A cysteine lies at the heart of the active site of bacterial peptide methionine sulfoxide reductase MsrA, an enzyme that repairs oxidized methionine. The surface around it, rich in aromatic side chains, was the target for a 76-residue minibinder. All structures and binding outcomes described here came from computation, and none was measured.

Target sequence: MTYATLAGGCFWCLVKPFKEYPGIINVVSGYSGGHVENPTYEEVCTNQTGHVEAVQIEYDESITDFEFILDVYFKTFDPTDNKGQFFDRGESYEPVIFYHDNHQKEIALSKINQLNEQDIFDKPVITPVKPYKNFYPAEEHHQDYYLKNPAHYQGYQQGSGRKAFIEKYWGN

Starting binder sequence: QLKKILIRLDNNAPKPMIWLIEFGNPIQRKGNDYFIIFVEDGEIYEIEGKTKEELLEEVVKFYKDRGYEVEVEIVQ

Backbone model:
Amino acid sequence: MTYATLAGGCFWCLVKPFKEYPGIINVVSGYSGGHVENPTYEEVCTNQTGHVEAVQIEYDESITDFEFILDVYFKTFDPTDNKGQFFDRGESYEPVIFYHDNHQKEIALSKINQLNEQDIFDKPVITPVKPYKNFYPAEEHHQDYYLKNPAHYQGYQQGSGRKAFIEKYWGN
Amino acid sequence: QLKKILIRLDNNAPKPMIWLIEFGNPIQRKGNDYFIIFVEDGEIYEIEGKTKEELLEEVVKFYKDRGYEVEVEIVQ
């Protein structure tokens, strides 16, 4: 099984978009990229751990691939903003593609170039591409939040500005 | 011109929030301070406080200064 580790702001919002596609085995909300081991949500929120909120996706390469996963990923967040996402600001909400190998790195860089050539956004795509280092699953109450608290999930997507952005650029 | 708003501090949610009616705004950190960012009348605002309670008080003041009748709920 192969893994993708992706950050695009609040990790509640990065789970549902992947769950509906064949070949996606599991999607886990967590923390990645920092220097603190086994961090808590509260520690990550201080913006002193080096971690971002991220999802780790286990996928079956016989059914799907990393390029398709990135096609979904880039429709979930603002790829022109690397200082946070929407009204969520600061280091823990920064987007990042964490590549697990050179193949993933090449695909990520190629996808960013394609998006910039397509001139879809009002600003350049500047999503960071970094080597994968670590991933710590978040607390259970963060997992699959869209199912556990649908009203809170929807109220947050609207209040944060994420829903309006996605509708503007992708029509959904 | 009489406007009403329910402002909720939900400190028991997995991400603590200030709710402006049904719109959820996660409470965020800036050093030792707390803040939220939200939209009112098509404009974006940032409000800060030294504690979550002071942040709530500043949000309440923001809406009262704009002529709202404010109802406050705190969820612990």

Each candidate was made by mutating the template, the best design up to that point, and was compared with it.

## Candidate 1: K15H and Q28H

The binder's loop residue K15 lay against the target's C10, W12, Y41 and H142 and formed a salt bridge with E53. Its strand residue Q28 touched target D88 and hydrogen-bonded to the backbone of F87 and R89. With K15H and Q28H, the binder was predicted to hold the target less firmly. No reliable pose emerged. Histidine is shorter than lysine and mostly uncharged, and has different hydrogen-bonding geometry from glutamine, so either mutation could have been responsible.

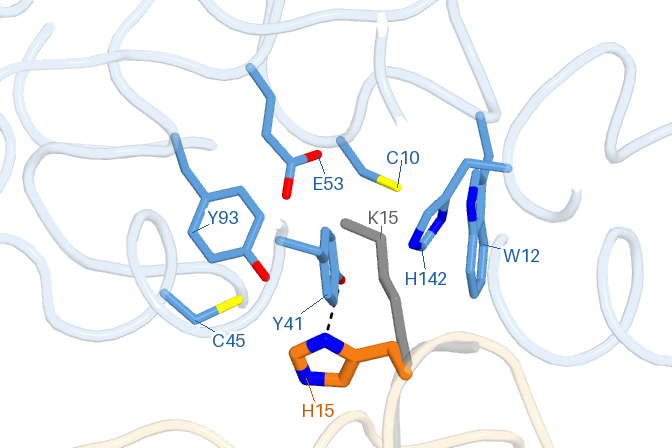
K15H near target C10, W12, Y41 and E53, with the old side chain gray, the new one orange and target residues blue. Here and below, any dashes link polar atoms that lie close in one sampled model; the text goes by what most predictions agree on, which may be fewer bonds.

## Candidate 2: N25D and I37V

On the binder's strands, N25 grazed target G159, while I37 rested on F87 and R89. The combination of N25D and I37V gave a looser predicted binder than the template. Its placement was uncertain, leaving the added charge and the shortened side chain both as possible causes.

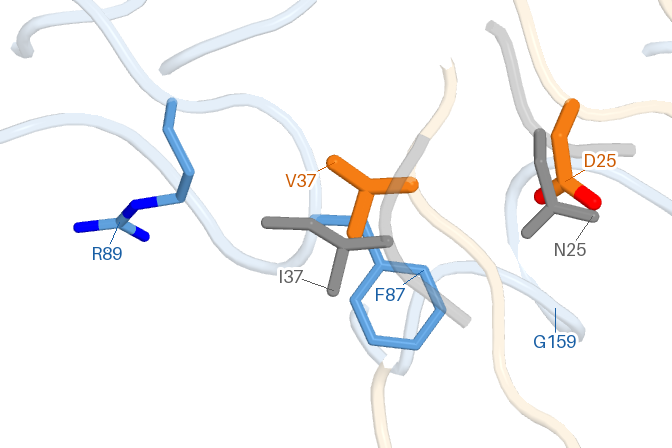
I37V and N25D, with target F87, R89 and G159.

## Candidate 3: F23K and G24P

Binder F23 leaned on target Q158 and G159, and G24 made a backbone-to-backbone hydrogen bond with G155. The F23K and G24P mutations compromised predicted affinity. The complex could not be modelled with confidence. Proline lacks an amide hydrogen and distorts strands, which may have disturbed that bond, although the lysine could also have contributed.

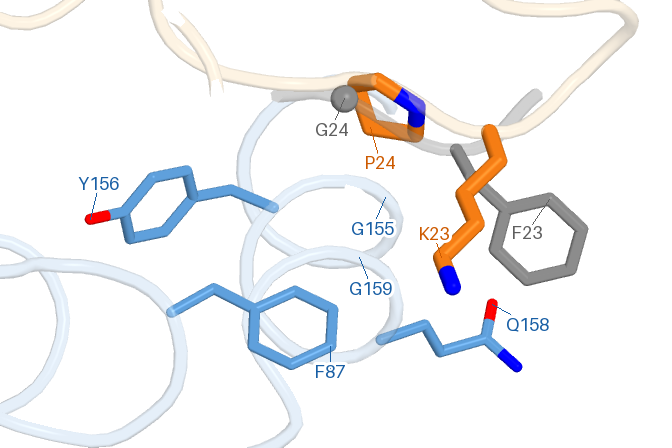
G24P and F23K, with target G155, Q158 and G159.

## Candidate 4: E22D and R29Y

The binder's loop residue E22 only brushed target G155, while R29, on a strand, lay against C45. With E22D and R29Y, the binder was expected to grip less firmly. It had no dependable pose. A rigid ring may have fitted poorly where flexible arginine had been, but the two mutations were not separated.

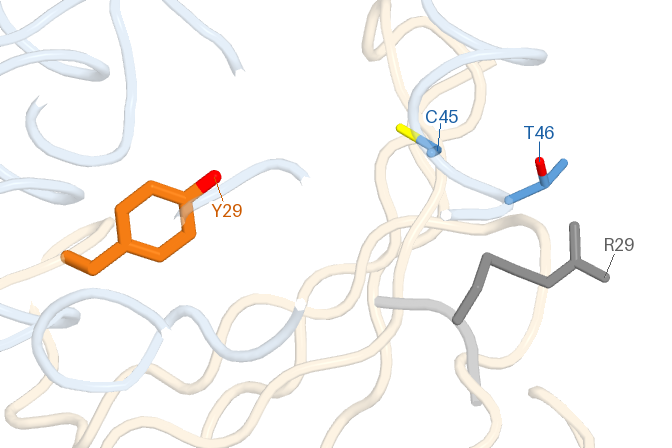
R29Y laid onto the template's pose, beside target C45 and T46.

## Candidate 5: V39E

V39, on a binder strand, contacted the target's F87 ring. The V39E candidate was computed to be a looser binder than the template. No convincing complex was obtained, plausibly because a carboxylate pays to shed water and gains little from a phenyl ring.

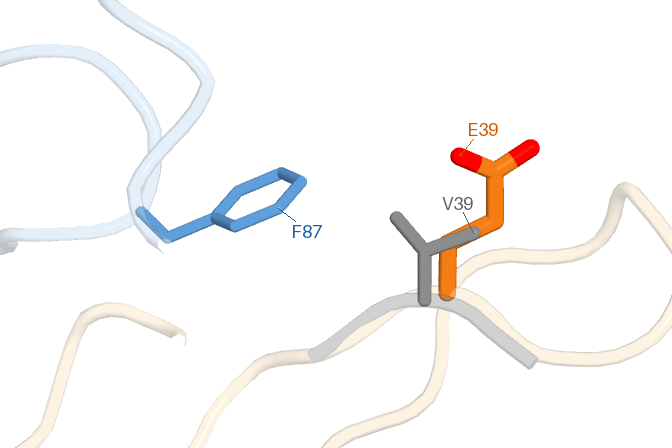
V39E laid onto the template's pose, beside target F87.

## Candidate 6: N25L and V39A

Binder N25 still had only a glancing contact with target G159, and V39 still touched F87. The N25L and V39A mutations boosted predicted affinity, and both entered the template. L25 now rested on G159, and A39 kept the F87 contact. Elsewhere, binder P14 gained target H142, K15 gained F11, and Q28 gained Y93. Leucine may have covered the exposed glycine while alanine let the binder settle closer, but neither could be credited alone.

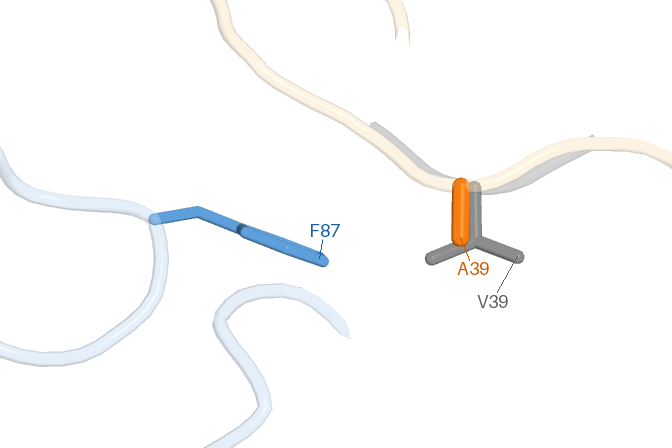
V39A beside target F87.

## Candidate 7: P26I

P26 sat within a binder strand, against target Y156. With P26I, the binder was predicted to hold the target more firmly, and the mutation was kept. Isoleucine retained the Y156 contact, while binder P14 lost target H142. The contacts did not clearly explain the gain, though a branched hydrophobic residue generally suits a strand better than proline.

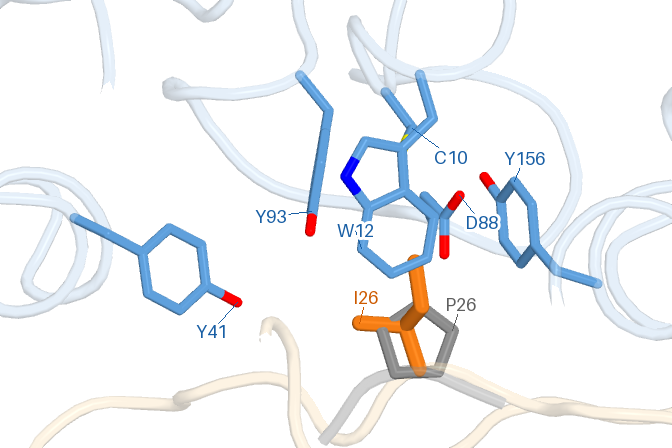
P26I among target C10, W12, Y93 and Y156.

## Candidate 8: Q28F

Binder Q28 hydrogen-bonded to the backbone of target F87 and R89 and touched D88 and Y93. Q28F produced a far looser predicted binder than the template. It could not be placed reliably. A phenyl ring cannot replace an amide's hydrogen bonds, which suggested that they helped anchor this target loop.

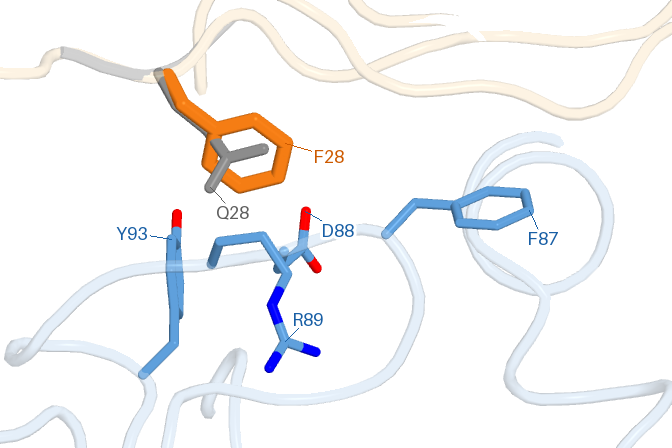
Q28F laid onto the template's pose, near target F87, D88, R89 and Y93.

## Candidate 9: G24D

Binder G24 met the target helix through its backbone hydrogen bond with G155. The G24D mutation severely compromised predicted affinity. Aspartate preserved that bond, added one to target H152 and pressed against H152, G155 and Y156. However, binder K15 lost target C10, M17 lost Y156, and W19 lost G155. The new side chain probably acted as a wedge, gaining local contacts at its neighbors' expense.

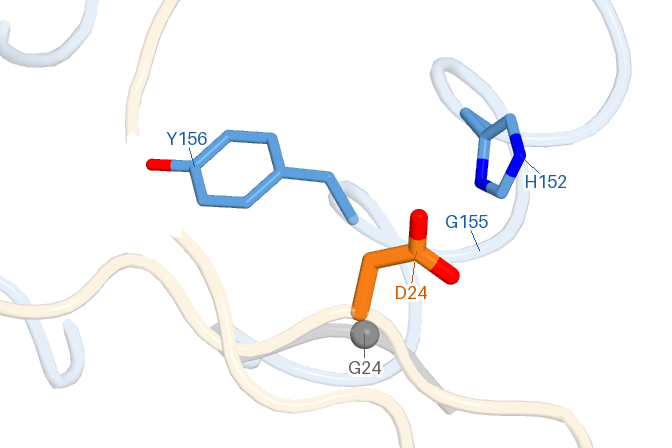
G24D with target H152, G155 and Y156.

## Candidate 10: F23N

The ring of binder F23 lay over target Q158 and G159. With F23N, the binder was predicted to hold the target much more firmly, and this became the template. N23 hydrogen-bonded to Q158 and still touched G159, while binder Q28 gained a bond to the backbone of target G90. A small amide apparently matched the polar glutamine better than a bulky ring did.

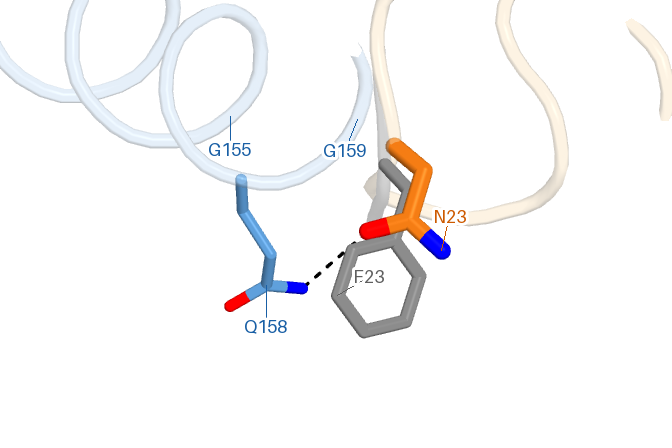
F23N with target G155, Q158 and G159.

## Candidate 11: P14Y and I37E

The binder's loop residue P14 nestled against target W12, H141 and Y145, and I37 lay on F87 and R89. P14Y with I37E gave a looser modelled binder than the template. Y14 touched only H141, and E37 kept both neighbors but formed no salt bridge with R89. Lost aromatic packing, a charge beside F87, or both may have been the cost.

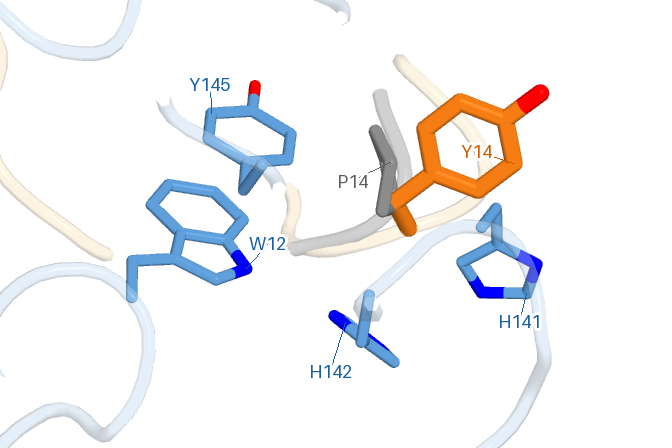
P14Y with target W12, H141, H142 and Y145.

## Candidate 12: R29L

Binder R29 still lay alongside target C45. The R29L mutation sharply reduced predicted affinity. No trustworthy pose was found. Together with the earlier tyrosine candidate, this hinted that arginine's reach or charge mattered, although one packing contact did not explain so large a loss.

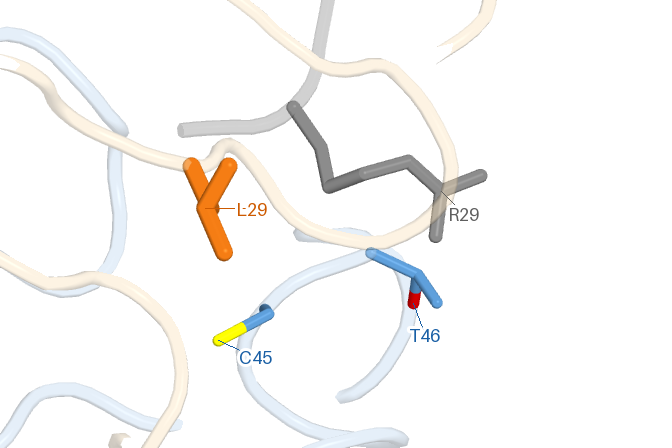
R29L laid onto the template's pose, beside target C45 and T46.

## Candidate 13: P14V and I26L

Binder P14 contacted target W12, H141 and Y145, while I26 by now touched C10 as well as Y156. With P14V and I26L, the binder was expected to hold less firmly. V14 kept proline's partners and added H142. L26 kept Y156 but exchanged C10 for D88 and Y93, and binder Q28 lost its bond to target G90. A more flexible loop or a shifted fit at position 26 could have accounted for the decline.

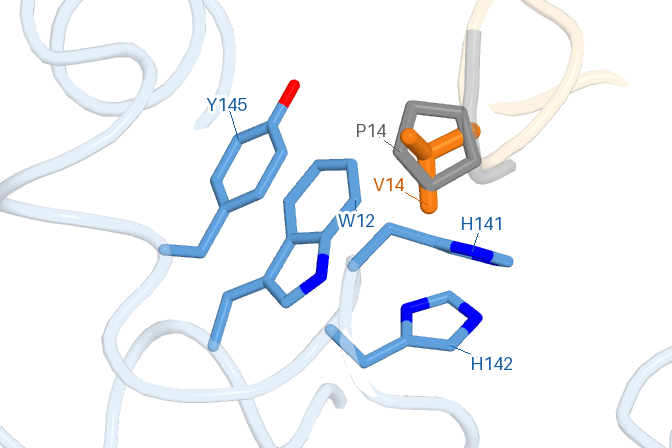
P14V with target W12, H141, H142 and Y145.

## Candidate 14: A13V

A13, in a binder loop, had no lasting contact with the target. The A13V candidate was a looser predicted binder than the template. Valine reached target H152, but binder I26 lost C10 and Q28 lost its bond to G90. Added bulk at the edge may have nudged the binder out of position.

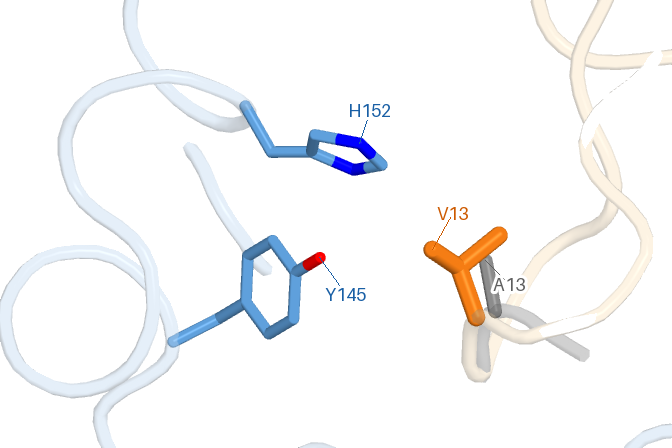
A13V near target Y145 and H152.

## Candidate 15: K15S

Binder K15 extended among target C10, F11, W12, Y41 and H142 and paired with E53. The K15S mutation greatly weakened predicted affinity. The binder's position became uncertain. Serine, like histidine before it, presumably lacked both the length to line this aromatic pocket and the charge to engage E53.

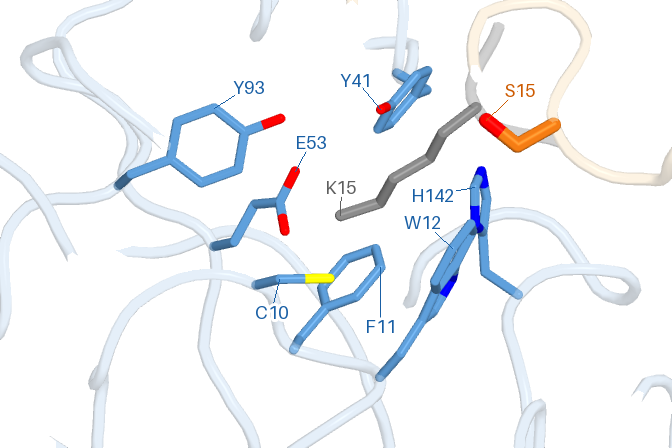
K15S among target C10, F11, W12, Y41, E53 and H142.

## What the predictions favored

The best design was candidate 10, carrying F23N, N25L, P26I and V39A. It had a confidently modelled interface and was predicted to bind far better than the starting design.

Final binder sequence: QLKKILIRLDNNAPKPMIWLIENGLIIQRKGNDYFIIFAEDGEIYEIEGKTKEELLEEVVKFYKDRGYEVEVEIVQ

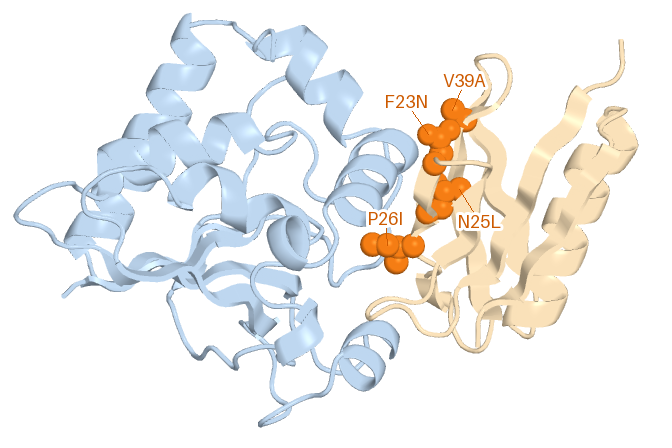
The final complex, with the target pale blue, the binder pale orange and side chains that differ from the start as orange spheres.

The predictions favored a long, positive side chain at binder position 15 to reach target E53, glutamine at 28 to bond with the backbone of the F87 to G90 loop, and arginine at 29 beside C45. Along the target helix bearing G155 and Q158, they favored glycine at binder position 24, a small amide at 23 and isoleucine at 26.

Nonpolar binder residues completed the interface: P14 and M17 on target W12, W19 on H152, L25 on G159, and I37, A39 and I44 around F87. Support for these was less direct, since they were changed only in pairs or not at all.

The changes to avoid were shortening K15, making position 28 or 29 hydrophobic, placing an acid against target F87, and adding bulk at binder positions 13 or 24, where new contacts came at the price of established ones.